# Mutating a minibinder against Lacihabitans soyangensis cytochrome c

Target cytochrome c: MDEINNPSLNEINNPSLIKNVFGETLFKNNCAQCHNANASMLVGPGLAGIKERRDEEWLIKWIQNPQKVIQSGDKYAIKLFEKFNKTEMTAFTNFKEEEILAILEYIDEYNQSQKAIP

Starting 75-residue minibinder: QSSIFEGFLSRLKENDRIRDILYQTVKRKVRRVLNPRLRKKIEKLIKEAKKEAHNNPTAFLKIFMEAVRLLEKAQ

The two are predicted to dock like this:
Amino acid sequence: MDEINNPSLNEINNPSLIKNVFGETLFKNNCAQCHNANASMLVGPGLAGIKERRDEEWLIKWIQNPQKVIQSGDKYAIKLFEKFNKTEMTAFTNFKEEEILAILEYIDEYNQSQKAIP
Amino acid sequence: QSSIFEGFLSRLKENDRIRDILYQTVKRKVRRVLNPRLRKKIEKLIKEAKKEAHNNPTAFLKIFMEAVRLLEKAQ
Repeated sequence: MDEINNPSLNEINNPSLIKNVFGETLFKNNCAQCHNANASMLVGPGLAGIKERRDEEWLIKWIQNPQKVIQSGDKYAIKLFEKFNKTEMTAFTNFKEEEILAILEYIDEYNQSQKAIP
Repeated sequence: QSSIFEGFLSRLKENDRIRDILYQTVKRKVRRVLNPRLRKKIEKLIKEAKKEAHNNPTAFLKIFMEAVRLLEKAQ
């Protein structure tokens, strides 16, 4: 299809499926060894519904630097840290916000596709 | 957006594992395509991209993005 004066070309640069594929790839490379995308616990908690438990801004700060969030006195982070025997999650300081958001959207979409599974 | 493309391209340059995971992720989705002509076209694209992975990460990613566009149309 032609590239000039075609609004569809803008959609090619950032389709929802490409973001989902990137989010899945980043999740599997960085998160899946400790977390299931569903609700079941692995090393850490399952991530189904994570955006209902914490907003995106909190999650970005947590993923980039969990120790900073714990040290700020955040009660949810401290309870999570204590629940997992004071095991700290790895800091992903080099993750950009858009990458973290892509991971979170993958998790949501994964769980929506699994609606037959409670 | 070009910024997520450039960010992902940077990670592809740094980490061969990310290329393998991307390949396996797309390959898994391709197996669910019902149209056999489209499925084979996409399989050919991801095999071409795999050949480029070591030497030309930009070409790898552009070919994979085309494969993903075709997958999106198949859904």

The target site is a largely helical surface, with hydrophobic Leu17, Ile18, Val21, Phe22 and Leu26 bordered by Glu24, Thr25, Lys28, Asn29 and the stretch from Asn94 to Glu99. The binder meets it with helices 1, 2 and 4.

All structures and effects on binding are computed predictions, not measurements. Each variant is built on and compared with the incumbent, the best design so far, and its mutations carry forward only if it takes that place.

## Variant 1: Q1S, F8M

With Q1S and F8M, predicted binding is improved, and both carry forward. In helix 1, Met8 lies against target Phe22, Thr25 and Leu26, as Phe8 did, while binder position 1 makes no lasting contact either way. Flexible methionine may fit this patch more comfortably, but neither mutation is tested alone.

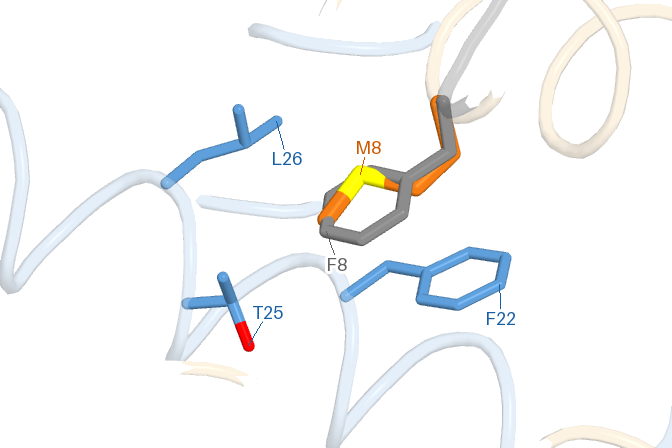
F8M, with the old side chain in gray, the new one in orange, and target Phe22, Thr25 and Leu26 in blue. The close-ups each come from a single predicted structure, whose polar contacts are dashed; the discussion ignores those that don't recur across predictions.

## Variant 2: R28A, K29M, V68L

R28A, K29M and V68L give a poorer predicted binder. Helix 2 loses the salt bridges from Arg28 and Lys29 to target Glu24, though Met29 still touches target Leu17 and Val21. Binder Leu68 keeps target Ile18 and trades Leu17 for Val21. Leaving the glutamate without a positive partner is a likely cost.

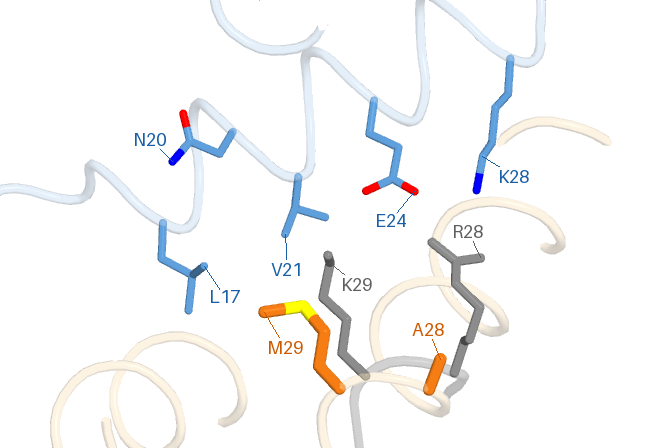
K29M and R28A beside target Leu17, Val21, Glu24 and Lys28.

## Variant 3: S2N, R11D

S2N with R11D sharply reduces predicted binding, and the binder cannot be placed reliably. In the incumbent, Ser2 has no stable contact, whereas Arg11 pairs with target Glu99, rests on Phe95 and hydrogen-bonds to the Asn94 backbone. A short, negative aspartate probably forfeits these interactions and repels the glutamate.

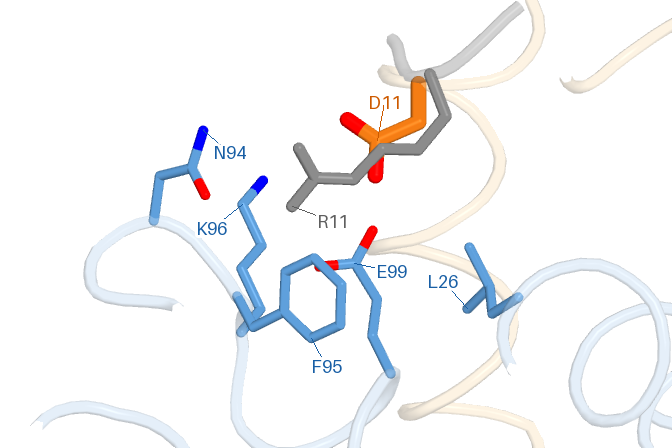
R11D laid onto the incumbent's pose, near target Asn94, Phe95 and Glu99.

## Variant 4: I18F, V68I, E72A

I18F, V68I and E72A make a better predicted binder, which becomes the incumbent. The pose shifts, and position 18 in helix 2 leaves target Asn29 for Phe22, Thr25 and Leu26, a plausible home for an aromatic ring. In helix 4, Ile68 adds target Val21, while Ala72 keeps target Leu17 but gives up a hydrogen bond to Ser16. Binder Arg11 gains target Leu26, and binder Met8 loses target Thr25. Better hydrophobic packing may explain the joint gain.

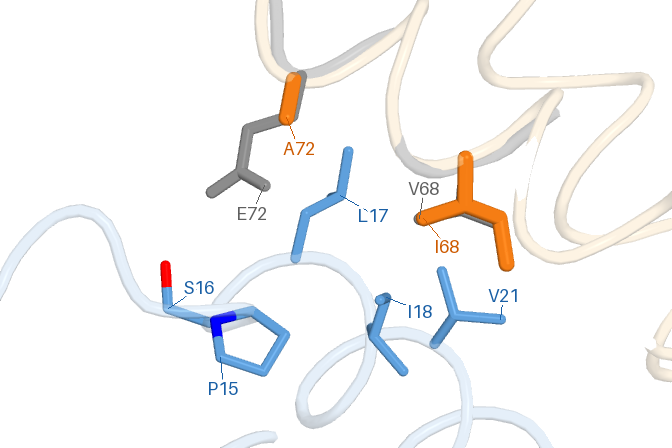
V68I and E72A with target Ser16, Leu17, Ile18 and Val21.

## Variant 5: M8N, T25V, R28N

After M8N, T25V and R28N, predicted binding is greatly reduced, with no trustworthy pose. Binder Met8 had covered target Ile18 and Phe22, a greasy surface ill suited to asparagine. Binder Thr25 and Arg28 had both met target Glu24, so losing the arginine's salt bridge may add to the damage.

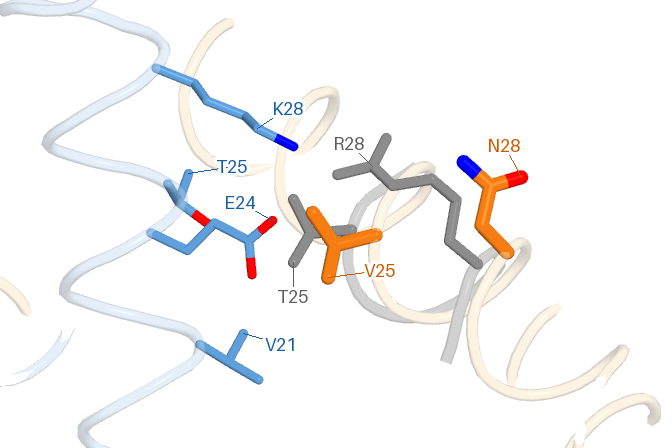
T25V and R28N superimposed on the incumbent's pose, by target Glu24 and Lys28.

## Variant 6: I21N, T25I, K62E

I21N, T25I and K62E leave predicted binding essentially unchanged. Binder Asn21 hydrogen-bonds to target Asn29 but releases target Thr25, which binder Ile25 picks up. Binder position 62 stays off the interface. These exchanges may cancel, and new contacts from the binder's Phe18 backbone and Ala72 bring no evident gain.

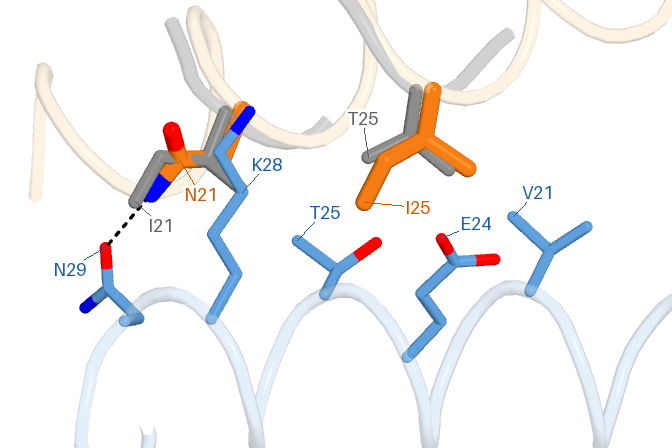
I21N and T25I facing target Glu24, Thr25, Lys28 and Asn29.

## Variant 7: I4E, R17W, R28W

The I4E, R17W and R28W variant is a far poorer predicted binder and has no dependable pose. Binder Ile4 had nestled against target Ile18, Lys19 and Phe22, where burying a carboxylate is probably costly. The tryptophans add bulk to helix 2, replacing peripheral Arg17 and the Arg28 salt bridge to target Glu24.

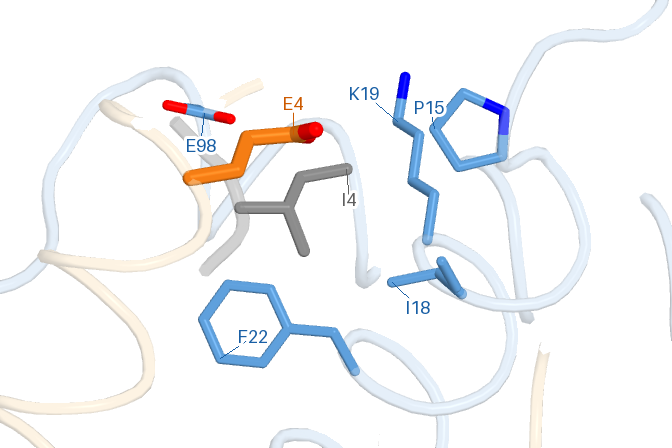
I4E placed on the incumbent's pose, with target Ile18, Lys19 and Phe22.

## Variant 8: S2N, R11N, R17S

With S2N, R11N and R17S, predicted binding stays about level. Binder Asn11 replaces arginine's wider network with a hydrogen bond to target Glu99, and binder Ser17 forms one to target Asn29. Binder Asn2 sits clear, and Ile68 loses target Val21. Arginine is thus replaceable here, perhaps because the new polar contacts compensate.

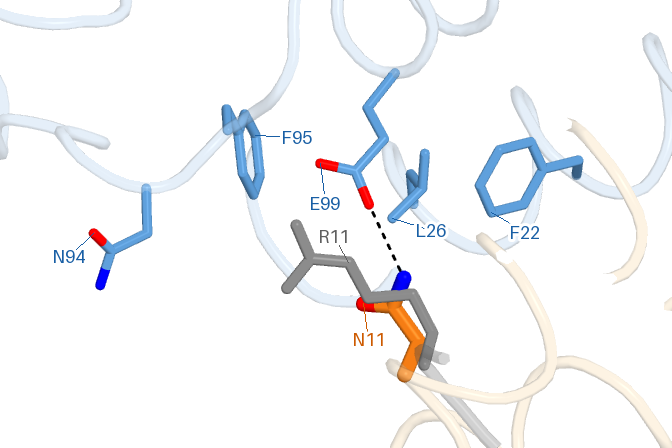
R11N among target Leu26, Asn94, Phe95 and Glu99.

## Variant 9: S3Y, N15I, T25E

S3Y, N15I and T25E strongly reduce predicted binding, leaving the complex uncertain. The binder's loop residues Ser3 and Asn15 had only grazed the target. Binder Thr25 lay against target Glu24, so a glutamate there plausibly brings repulsion, although the bulkier loop residues could contribute.

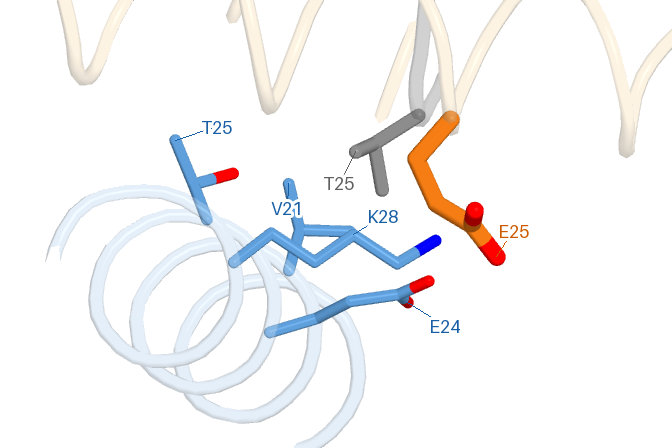
T25E overlaid on the incumbent's pose, next to target Glu24 and Lys28.

## Variant 10: M8L, R11L, A72V

M8L, R11L and A72V yield a much poorer predicted binder with no convincing placement. Binder Leu11 can offer target Glu99 neither arginine's charge nor asparagine's hydrogen bond. Branched side chains may also fit badly at binder position 8, previously on target Ile18 and Phe22, or position 72, previously on target Leu17.

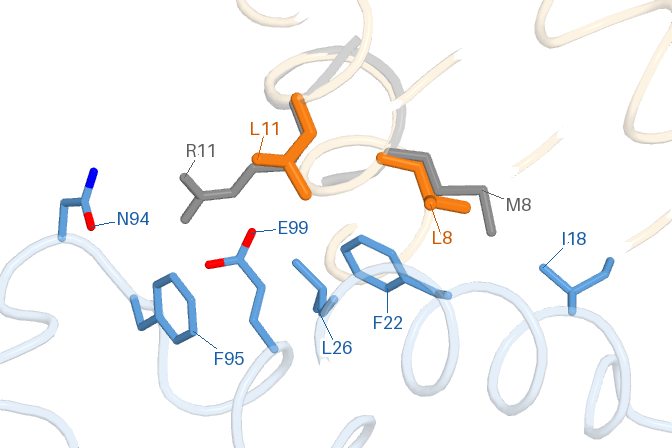
R11L and M8L set on the incumbent's pose, with target Ile18, Phe22, Phe95 and Glu99.

## Variant 11: K62E, R69Q

K62E and R69Q make little difference to predicted binding. Neither helix 4 position had a steady partner. Binder Gln69 now touches target Asn14, and binder Lys29 hydrogen-bonds to target Asn20, but these rim contacts seem to add little.

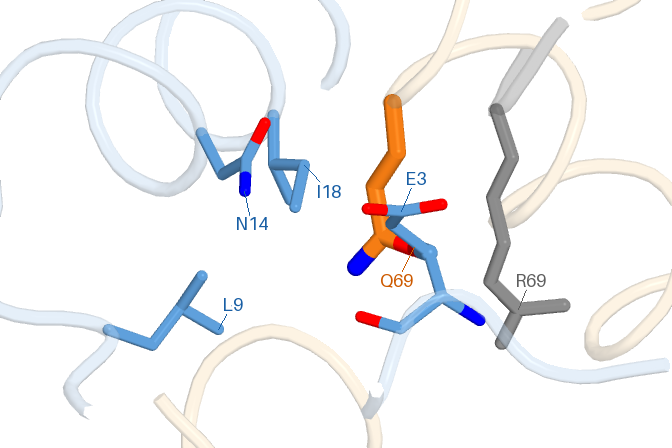
R69Q near target Asn14 and Ile18.

## Variant 12: G7R, L22S

For G7R with L22S, predicted binding is reduced. Binder Arg7 reaches target Phe22, Lys96 and Glu98 and forms a salt bridge with Glu99, where glycine hardly made contact. Other contacts rearrange: binder Arg11 loses its bond to the target Asn94 backbone, and binder Met65 leaves target Ile18. The new arginine may disturb its neighbours, or serine at position 22, which only skims the target, may weaken the binder's core.

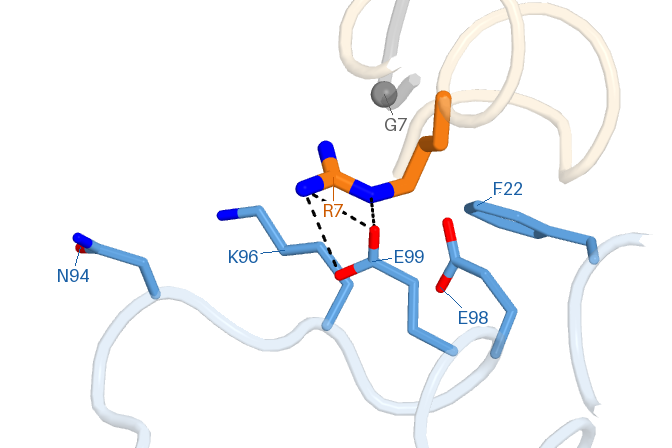
G7R with target Phe22, Lys96, Glu98 and Glu99.

## Variant 13: I4W, M8Y, F18S

Together, I4W, M8Y and F18S reduce predicted binding severely, and no reliable pose emerges. Binder Ile4, Met8 and Phe18 had all converged on target Phe22. The larger rings probably crowd this cluster, while serine removes its aromatic cover of target Thr25 and Leu26.

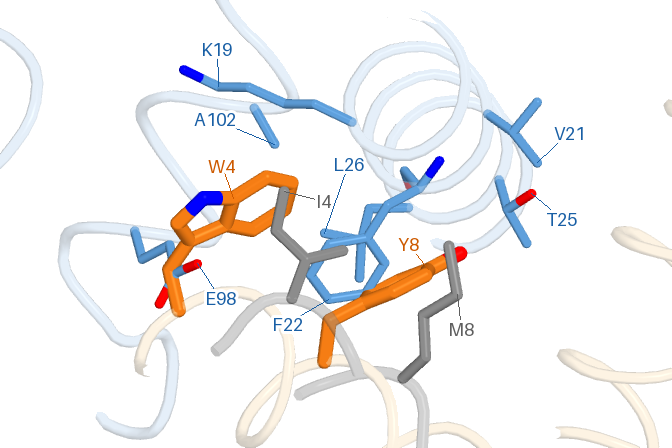
I4W and M8Y mapped onto the incumbent's pose, around target Lys19, Phe22 and Leu26.

## Variant 14: S2N, G7L, T25I

S2N, G7L and T25I improve predicted binding and give a new incumbent. Binder Leu7 rests against target Phe22, Lys96 and Glu99, filling space without adding charge. Binder Ile25 keeps target Glu24 and adds Thr25 and Lys28, while binder Asn2 merely brushes target Glu98. S2N and T25I each appeared in neutral variants, which points toward Leu7 without isolating it.

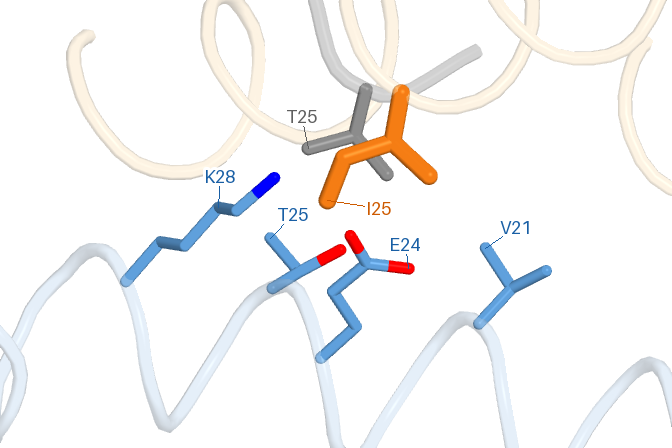
T25I against target Glu24, Thr25 and Lys28.

## Variant 15: N2T, I68P, K73I

N2T, I68P and K73I produce a poorer predicted binder. Binder Pro68 scarcely reaches target Leu17 and Ile18, which isoleucine covered, and binder Ala72 and Ile4 lose target Leu17 and Lys19, respectively. The other mutated residues sit clear of the target. Proline likely distorts helix 4 besides offering less surface.

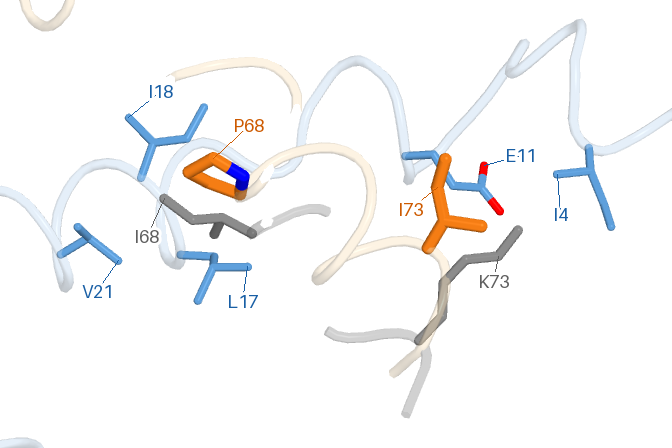
I68P and K73I with target Leu17, Ile18 and Val21.

## Variant 16: I21N, N35D, R69Q

Under I21N, N35D and R69Q, predicted binding is about the same. Binder Asn21 again exchanges packing on target Thr25 for a hydrogen bond to Asn29, apparently an even trade. Binder Asp35 is outside the interface, and Gln69 stays at its fringe.

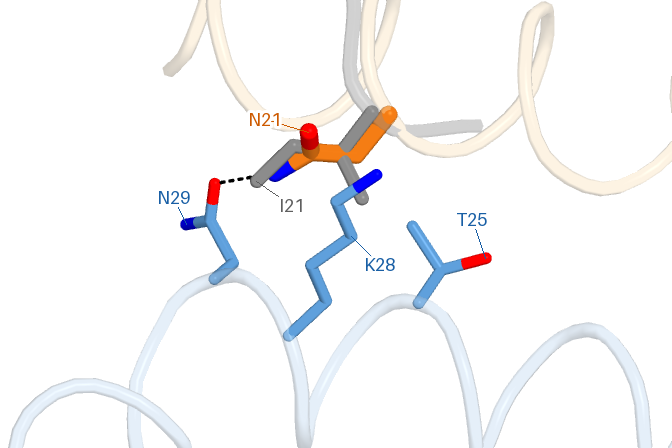
I21N beside target Thr25, Lys28 and Asn29.

## Variant 17: E14Q, I21N, M65V

E14Q, I21N and M65V give a comparable predicted binder. Binder Asn21 repeats its bond to target Asn29, and binder position 14 has no lasting contact. Binder Val65 touches target Ile18 as methionine did, suggesting that a smaller hydrophobic side chain suffices.

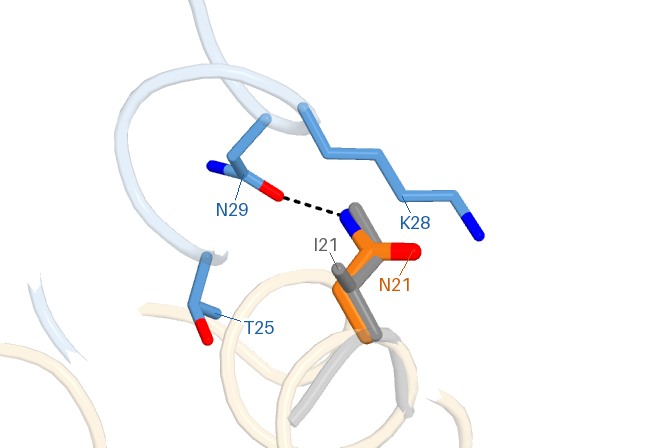
I21N and the neighbouring target residues Thr25, Lys28 and Asn29.

## The final design and what the target wants

The best design overall is variant 14: SNSIFELMLSRLKENDRFRDILYQIVKRKVRRVLNPRLRKKIEKLIKEAKKEAHNNPTAFLKIFMEAIRLLAKAQ

It carries Q1S, S2N, G7L, F8M, I18F, T25I, V68I and E72A, and is a far better predicted binder than the start, with a confidently modelled interface.

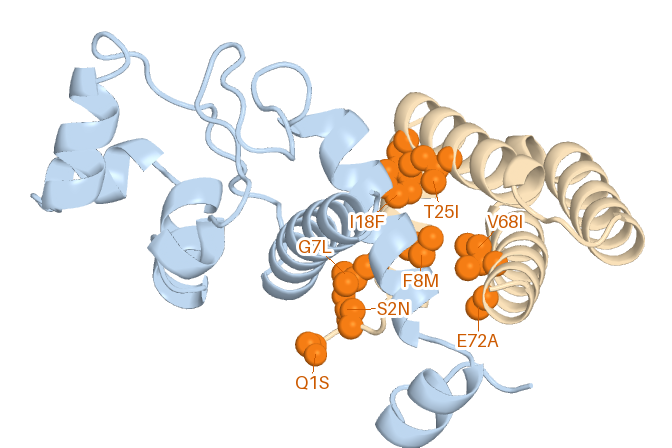
The final complex, with the target pale blue, the binder pale orange and side chains that differ from the start as orange spheres.

The predictions favor a hydrophobic cluster around target Phe22, built from binder Ile4, Leu7, Met8 and Phe18. They also favor nonpolar side chains at binder positions 65, 68 and 72 over target Leu17 and Ile18, and isoleucine at position 25 against target Glu24, Thr25 and Lys28.

At the edges, the target's acids appear to want partners. Binder Lys29 pairs with target Glu24, and binder Arg11 with target Glu99, though asparagine serves there alongside Ser17. Binder position 21 accepts isoleucine or asparagine.

Because mutations came in groups, the individual warnings are inferences. The predictions disfavor acids at binder positions 4, 11 and 25, small polar or oversized replacements in the hydrophobic cluster, removing the positive charges facing target Glu24, and proline within helix 4.